The target is an S-protein homolog from Vitis.

Target sequence: MANHSLFSLALVIYFICAAEYVRSSNVNIELTNGLPEKYAAVPLDILIKSQTKAVDERVVKLGESIKWSVTPDSIYYVRGVLGNKFASVHGFEPGRDAGHATVFWLVKEDGFYLSYDNASWNKVEPWETE

Starting binder sequence: MSEEWLRRLFKKNIRLFEGMLSPEQKEELFRKFAEFVEQHFAENGLEPASPDNPMANLTEEERRNLRKAIFRFIFEELQ

This is the structural model for those sequences.
């Protein structure tokens, strides 16, 4: 009986600490320009915004990847601009992306694709004009 | 620029956070957005092609710059 009480308390403390540790860990975001070769001369602009940081602007060359880290407690907004087209996604979303060390984005001719293993992809957002 | 075109452009650009705004907040943001777009055209020497299709004569670079400027504007107003 006494050993069960101490064991149960230790287990509860362990889960609380583990949960706190997971929430404090940063998540890696990796975005790849997967556009076909006809876009070699067309810049892909990627704009990244969180609530606490100024807009970060990157140009991503064909076949190139960019990487950044996020704190997993807030949404990071991402806009891609490609010629006369644009698309916007939640580049990171605490609920959707919970539990993954890395969130992968792949930019393709028809839009933005999301993965957690860089192999299984889901289309999230098509390109828009105007 | 026609209000109809500006509202379509606005709607496309606020889609990711539209649900976080009251109707009043959206309308106030729209008025500022409309002023911003018109000011951006003027400050960069851009001539609207027509009221209902202002971007028709913009180069790809000019469209690209406008789309980036809109993204920056929206988040600055929301801060």
């Amino acid at each position: 009986m006494a050993n069960h009480s101490l064991f149960s308390l230790a287990l509860v403390i362990y889960f609380i600490c583990a949960a706190e540790y997971v929430r404090s860990s940063n998540v890696n975001i990796e975005l790849t320009n997967g556009l076909p070769e006809k876009y070699a001369a067309v810049p892909l602009d990627i704009l990244i915004k969180s609530q606490t940081k100024a807009v970060d602007e990157r140009v991503v060359k064909l076949g190139e990847s960019i990487k950044w880290s996020v704190t997993p407690d807030s949404i990071y907004y991402v806009r891609g601009v490609l010629g006369n087209k644009f698309a916007s996604v939640h580049g990171f979303e605490p609920g959707r992306d919970a539990g993954h060390a890395t969130v992968f984005w792949l930019v393709k001719e028809d839009g933005f694709y999301l993965s957690y293993d860089n192999a299984s992809w889901n289309k999230v957002e098509p390109w828009e004009t105007e | 620029m026609s209000e109809e075109w500006l509202r379509r452009l606005f709607k496309k650009n606020i889609r990711l956070f539209e649900g976080m705004l009251s109707p009043e907040q959206k309308e106030e943001l729209f008025r500022k957005f409309a002023e911003f777009v018109e000011q951006h055209f003027a400050e960069n020497g851009l001539e609207p092609a027509s009221p209902d299709n202002p971007m028709a004569n913009l180069t790809e670079e000019e469209r690209r710059n406008l789309r980036k400027a809109i993204f920056r504007f929206i988040f600055e107003e929301l801060q």

All structures and binding changes here are computed, not measured, and reflect how a structure prediction model rates each variant's interface.

## Trial 1: Phe71 and Phe75

What happens when the starting binder, our first template, has Phe71 changed to Arg and Phe75 to Trp?

Result: Predicted affinity falls sharply. In the template's third helix, Phe71 rests against target Leu47, Lys49, Val55 and Arg79, and Phe75 against target Lys49 and Tyr77. The variant cannot be placed reliably. Arginine may suit this partly greasy, partly positive patch poorly, but either substitution could be responsible.

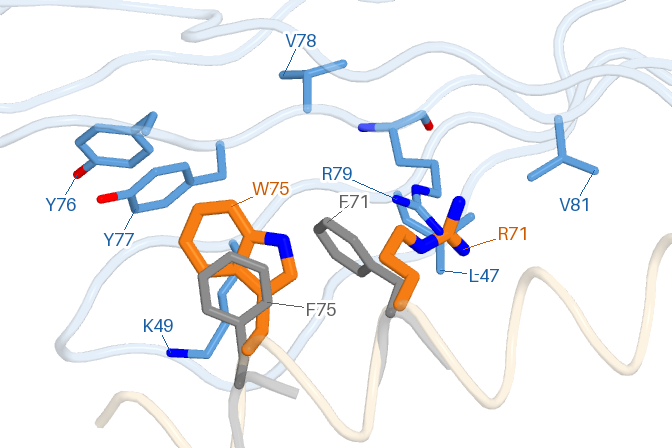
Phe71 to Arg and Phe75 to Trp, overlaid on the template's pose, with old side chains gray, new ones orange, and target residues including Leu47, Lys49, Tyr77 and Arg79 blue. Each close-up shows one of several predicted models, with close polar atoms joined by dashes; the description keeps to bonds found in a majority of the models.

## Trial 2: Arg72 and Gln79

Does changing Arg72 to Lys and Gln79 to Arg in the binder make a difference?

Result: Predicted affinity holds steady, and the template stays. Lysine keeps the third helix's salt bridge to target Glu57 and its contact with Val55, and also reaches Leu47. The binder's terminal Gln79 only grazes the target, and its replacement finds no lasting partner.

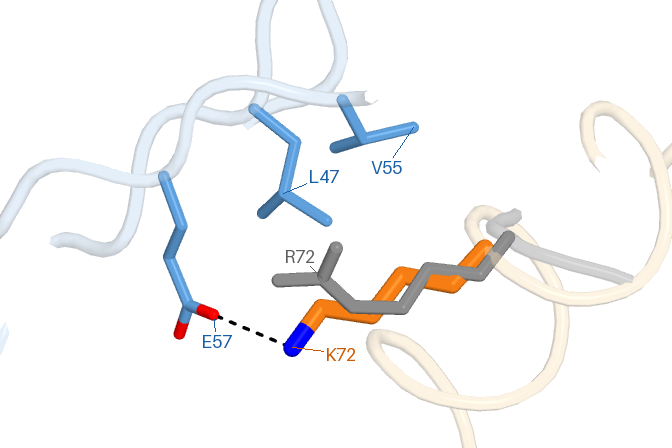
Arg72 to Lys beside target Leu47, Val55 and Glu57.

## Trial 3: Asn13

How does the binder respond to Asn13 to Trp in its first helix?

Result: Predicted affinity falls. Asn13 hydrogen-bonds to target Arg79, a role that a bulky indole ring may be unable to fill. The variant's position on the target is too uncertain to confirm this.

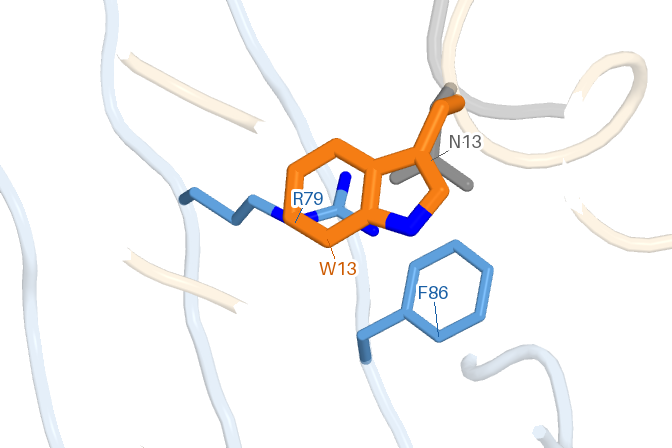
Asn13 to Trp with target Arg79 and Phe86.

## Trial 4: Glu60 and Lys68

What follows from Glu60 to Arg and Lys68 to Ser in the binder's third helix?

Result: The pair lowers predicted affinity. Lys68 forms salt bridges with target Asp45 and Glu57 and lies against Leu47, whereas Glu60 just brushes target Gly83. Losing the lysine's charge and reach seems the likelier cause, though there is no dependable pose to inspect.

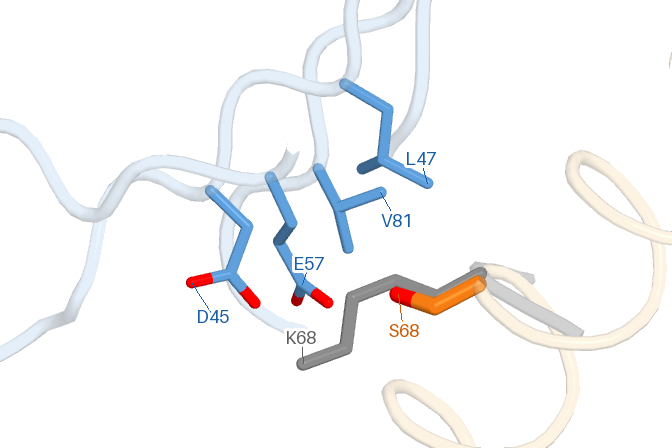
Lys68 to Ser among target Asp45, Leu47, Glu57 and Val81.

## Trial 5: Arg67

What does Arg67 to Tyr do in the same helix?

Result: Predicted affinity rises sharply, and this variant becomes the template. Tyrosine keeps the backbone hydrogen bond to target Arg79 and the packing against Val81 and Phe86. It adds contact with target Lys85 and hydrogen-bonds to the backbone of Glu130 instead of Asn84. Binder Glu60 also settles against target Gly83. A flat ring with a polar tip probably fits this hydrophobic surface better than a flexible, charged chain.

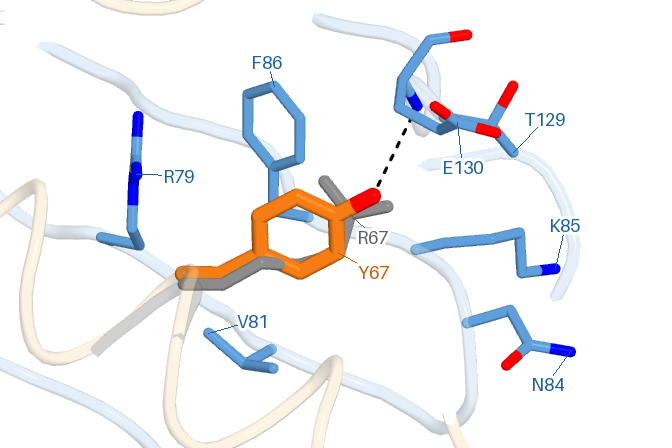
Arg67 to Tyr near target Arg79, Val81, Lys85, Phe86 and Glu130.

## Trial 6: Asn13 and Arg64

With Tyr67 in place, how do Asn13 to Tyr and Arg64 to His fare?

Result: There is a large fall in predicted affinity. Tyr13 still hydrogen-bonds to target Arg79, but binder Tyr67 loses its backbone bond to that residue. In the third helix, His64 trades a salt bridge with target Asp45 for a hydrogen bond, and leaves target Pro43 for Leu82 and Gly83. Either disturbance could account for the fall.

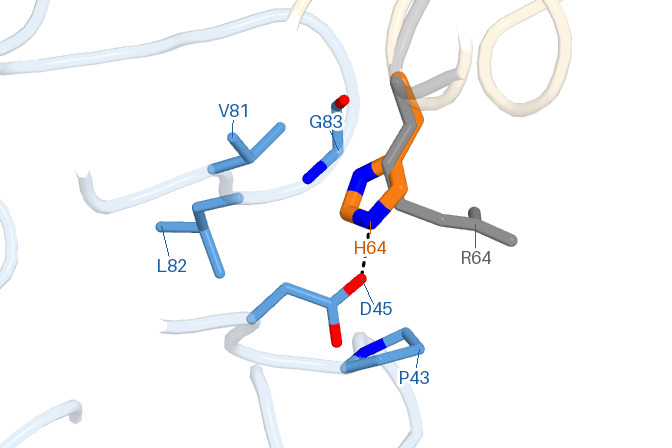
Arg64 to His, with the old binder overlaid on the new pose, near target Pro43, Asp45, Val81, Leu82 and Gly83.

## Trial 7: Phe71

What is the effect of adding one hydroxyl to the binder, through Phe71 to Tyr?

Result: Predicted affinity drops. Tyrosine keeps most of the ring's packing and gains a hydrogen bond to the backbone of target Tyr77, but loses contact with Lys49. Burying a polar group here may cost more than the new bond repays.

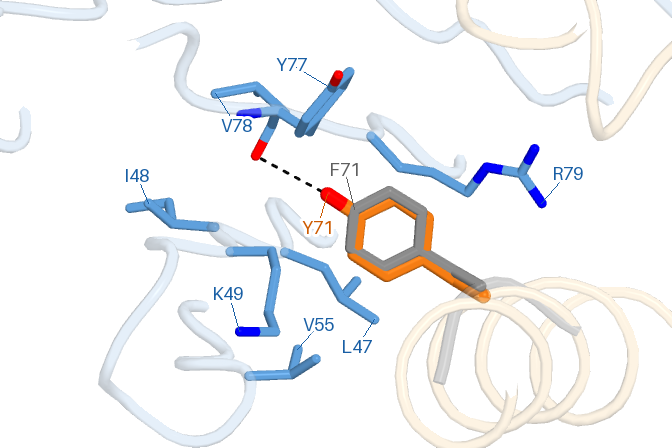
Phe71 to Tyr among target Leu47, Lys49, Val55, Tyr77 and Arg79.

## Trial 8: Arg15 and Phe75

Where do Arg15 to Asn and Phe75 to Gln leave the binder?

Result: Predicted affinity is about the same, and neither is kept. In the loop after the first helix, Asn15 gives up salt bridges to target Glu125 and Glu128, while binder Lys12 loses a hydrogen bond to the backbone of target Glu130. Gln75 stays against target Lys49 and exchanges Tyr77 for Val55. The lost contacts appear dispensable here.

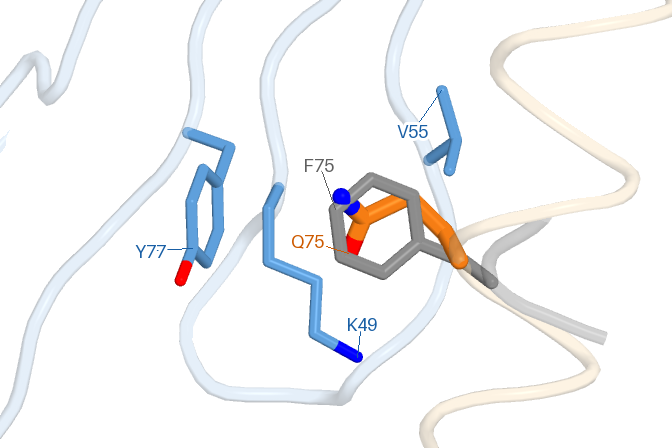
Phe75 to Gln beside target Lys49, Val55 and Tyr77.

## Trial 9: Arg15 and Gln79

What if the binder instead takes Arg15 to His and Gln79 to Tyr?

Result: Little changes in predicted affinity, so the template stands. His15 only skims target Glu125, again suggesting that the arginine's salt bridges are optional. Tyr79, like the glutamine before it, hardly reaches target Lys49 and Gln51.

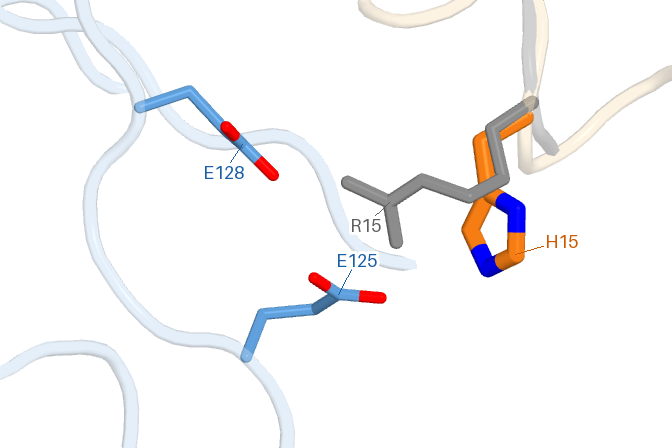
Arg15 to His with target Glu125 and Glu128.

## Trial 10: Tyr67 and Arg72

How do Tyr67 to Thr and Arg72 to Tyr play out in the binder's third helix?

Result: Predicted affinity falls. Threonine retains the backbone bond to target Arg79 and touches Val81 and Phe86, but loses the Lys85 contact and the bond to Glu130. Tyr72 replaces a salt bridge to target Glu57 with a hydrogen bond. The missing ring at 67 and the missing charge at 72 are both plausible causes.

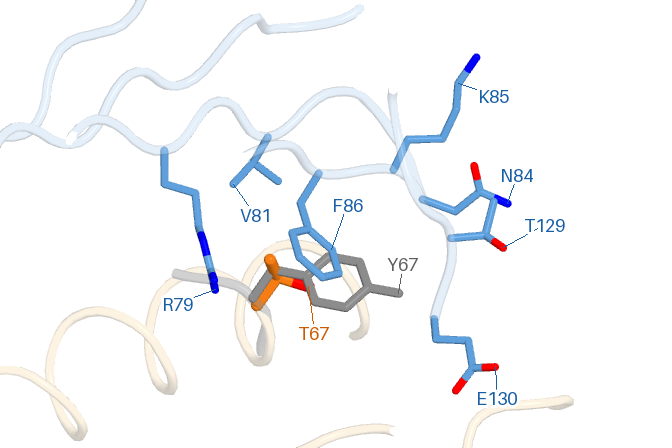
Tyr67 to Thr near target Arg79, Val81, Lys85, Phe86 and Glu130.

## Trial 11: Lys68

What comes of changing binder Lys68 to Val on its own?

Result: The substitution reduces predicted affinity. Valine still meets target Leu47, but the salt bridges to Asp45 and Glu57 disappear, and binder Phe17 loses its contact with target Tyr77. Hydrophobic packing alone seems insufficient between these two acidic side chains.

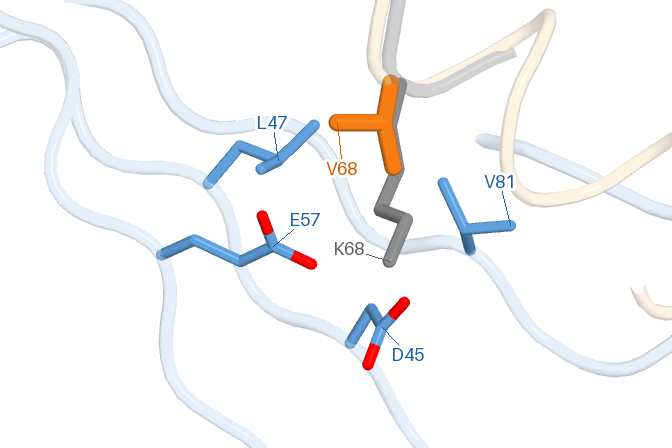
Lys68 to Val among target Asp45, Leu47, Glu57 and Val81.

## Trial 12: Glu61

Does Glu61 to Asp, which shortens an acidic side chain in the binder's third helix, matter?

Result: Predicted affinity is essentially unchanged, and the template keeps glutamate. Neither residue makes sustained contact with the target, which probably explains the tolerance.

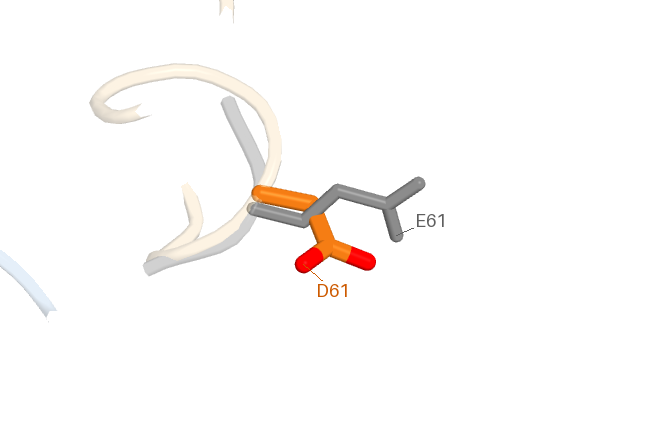
Glu61 to Asp, with no target residue close enough to draw.

## Trial 13: Arg15 and Arg63

What happens with Arg15 to Lys and Arg63 to Lys, which both preserve the binder's charge?

Result: Predicted affinity rises, and both lysines enter the template. Lys15 keeps the salt bridges to target Glu125 and Glu128, and Lys63, in the third helix, stays against target Asn84. Binder Tyr67 now touches that asparagine too. Such similar contacts do not clearly explain the gain, and neither substitution can be credited alone.

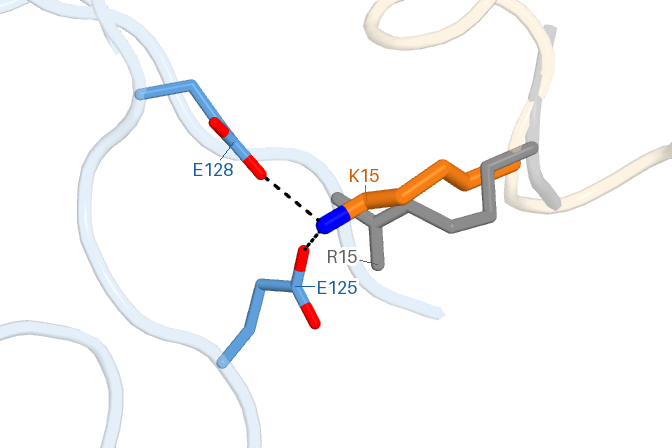
Arg15 to Lys with target Glu125 and Glu128.

## Trial 14: Asn13 and Glu60

How does this template take Asn13 to Arg together with Glu60 to Asp?

Result: Predicted affinity drops steeply. Arg13 puts a positive charge close to target Arg79, and the shorter Asp60 draws back from target Gly83. Binder Tyr67 loses its backbone bond to target Arg79, and binder Phe71 separates from target Tyr77 and Val78. Repulsion or crowding between the arginines may be unsettling the interface, although Asp60 could contribute.

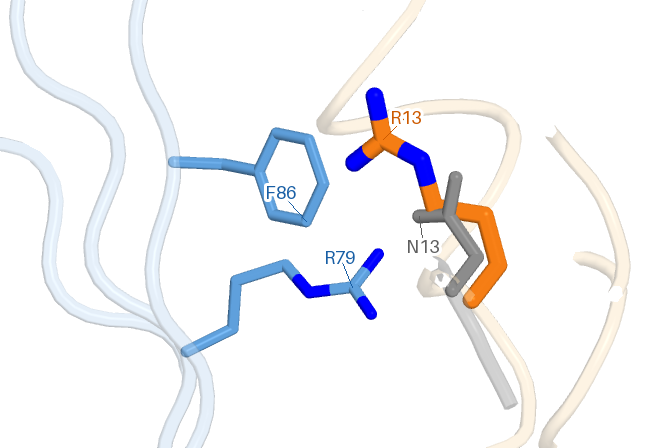
Asn13 to Arg beside target Arg79 and Phe86.

## Trial 15: Phe17 and Phe75

What do the binder substitutions Phe17 to Asp and Phe75 to Gln do together?

Result: They bring a large fall in predicted affinity. In the template, both Phe75 and the loop residue Phe17 lean on target Tyr77; the variant has no trustworthy pose. Since Gln75 is tolerated in trial 8, suspicion falls on the charged Asp17, or on removing both rings at once.

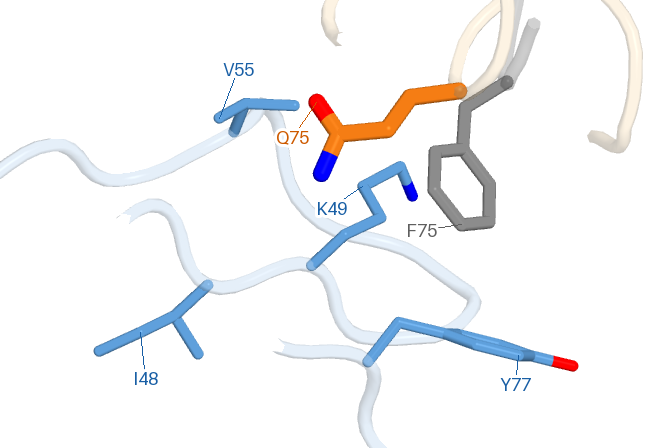
Phe75 to Gln, overlaid on the template's pose, near target Ile48, Lys49, Val55 and Tyr77.

## Trial 16: Glu47

Does Glu47 to Pro in a binder loop change anything?

Result: Predicted affinity stays level, and the proline is not carried forward. Neither residue engages the target consistently, and the loop apparently accommodates proline's restricted backbone.

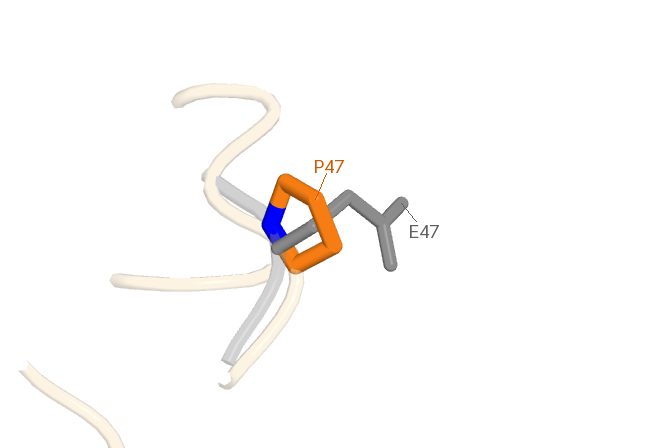
Glu47 to Pro, with no target residue near enough to show.

## Trial 17: Asn13 again

How does Asn13 to Trp fare now that the template carries Lys15, Lys63 and Tyr67?

Result: Predicted affinity falls a long way. Tryptophan lies against target Arg79, but lacks asparagine's hydrogen bond to it and the contact with target Phe86. Every variant with a larger residue here has lost ground, even when a hydrogen bond survives, so size probably matters as well as polarity.

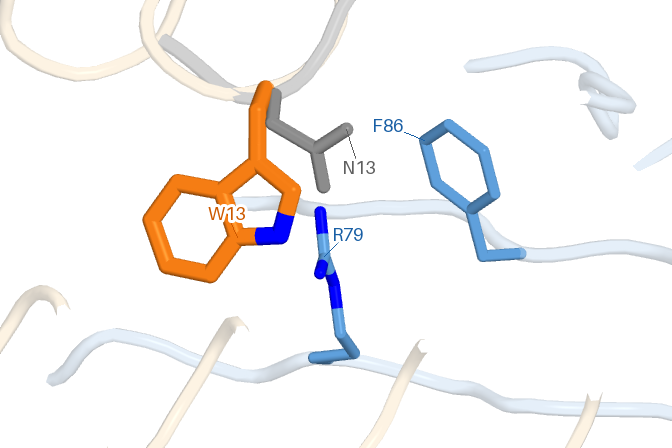
Asn13 to Trp next to target Arg79 and Phe86.

## Trial 18: Lys68 again

What does the binder make of Lys68 to Asn, a polar but uncharged replacement?

Result: Predicted affinity is much lower. Asparagine hydrogen-bonds to target Asp45 and Glu57 in place of the salt bridges, and binder Phe71 loses contact with target Tyr77 and Val78. Alongside the serine and valine variants, this suggests that the site calls for a long, positive side chain.

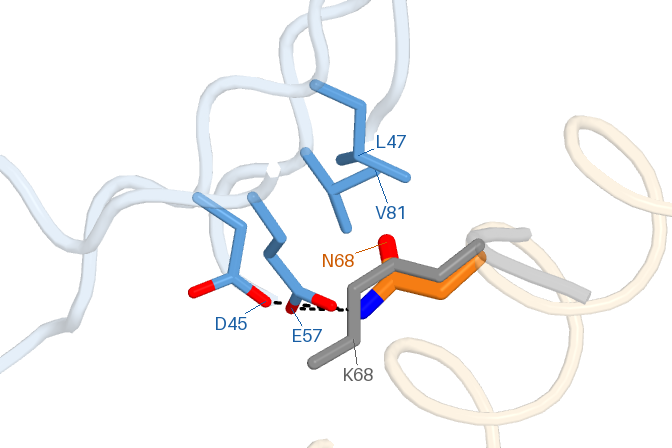
Lys68 to Asn among target Asp45, Leu47, Glu57 and Val81.

## Trial 19: Leu16 and Ile70

What follows from Leu16 to Val in the loop after the binder's first helix and Ile70 to Glu in its third?

Result: Predicted affinity rises, and both substitutions are kept. Where Ile70 scarcely reaches target Arg79, Glu70 forms a salt bridge with it. Val16 preserves the packing against target Tyr77, Ser88, Val89 and His90, and makes a backbone hydrogen bond to His90 that the template lacks. Meanwhile, binder Lys68 gains contact with target Val81 but loses its salt bridge to Asp45, and binder Asn13 leaves target Phe86. The new charge pair is an appealing explanation, but the two substitutions are not tested separately.

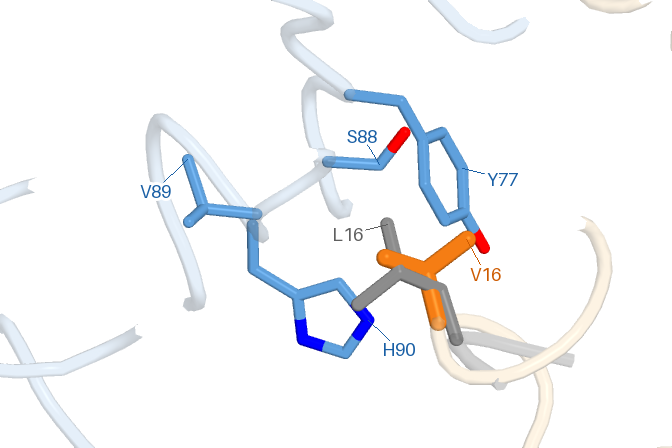
Leu16 to Val beside target Tyr77, Ser88, Val89 and His90.

## What the predictions favor

The best design overall comes from trial 19, with predicted affinity far above that of the starting binder and a confidently modelled interface. It carries Arg15 to Lys, Leu16 to Val, Arg63 to Lys, Arg67 to Tyr and Ile70 to Glu.

Final binder sequence: MSEEWLRRLFKKNIKVFEGMLSPEQKEELFRKFAEFVEQHFAENGLEPASPDNPMANLTEEEKRNLYKAEFRFIFEELQ

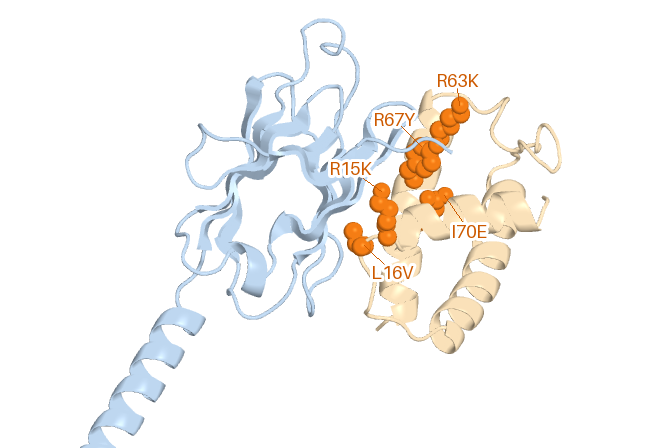
The final complex, with the target pale blue, the binder pale orange and side chains that differ from the start shown as orange spheres.

The predictions favor an interface carried mainly by the binder's third helix. Single substitutions support tyrosine at 67 against target Val81 and Phe86, lysine at 68 between target Asp45 and Glu57, and phenylalanine at 71 over target Leu47 and Val55. With less direct evidence, they also favor positive residues at binder positions 64 and 72, facing those same two acids, and glutamate at 70, facing target Arg79.

On the first helix and following loop, the preference is for a small, polar asparagine at 13 and, more tentatively, hydrophobic residues at 16 and 17 near target Tyr77. Lysines at 15 and 63 help as a pair, though the charge at 15 seems optional. Binder positions 47, 61 and 79 tolerate the substitutions tried.

For predicted affinity, the things to avoid are bulk or positive charge at 13, short uncharged side chains at 68, added polarity at 71, and polar replacements for both rings at 17 and 75 together.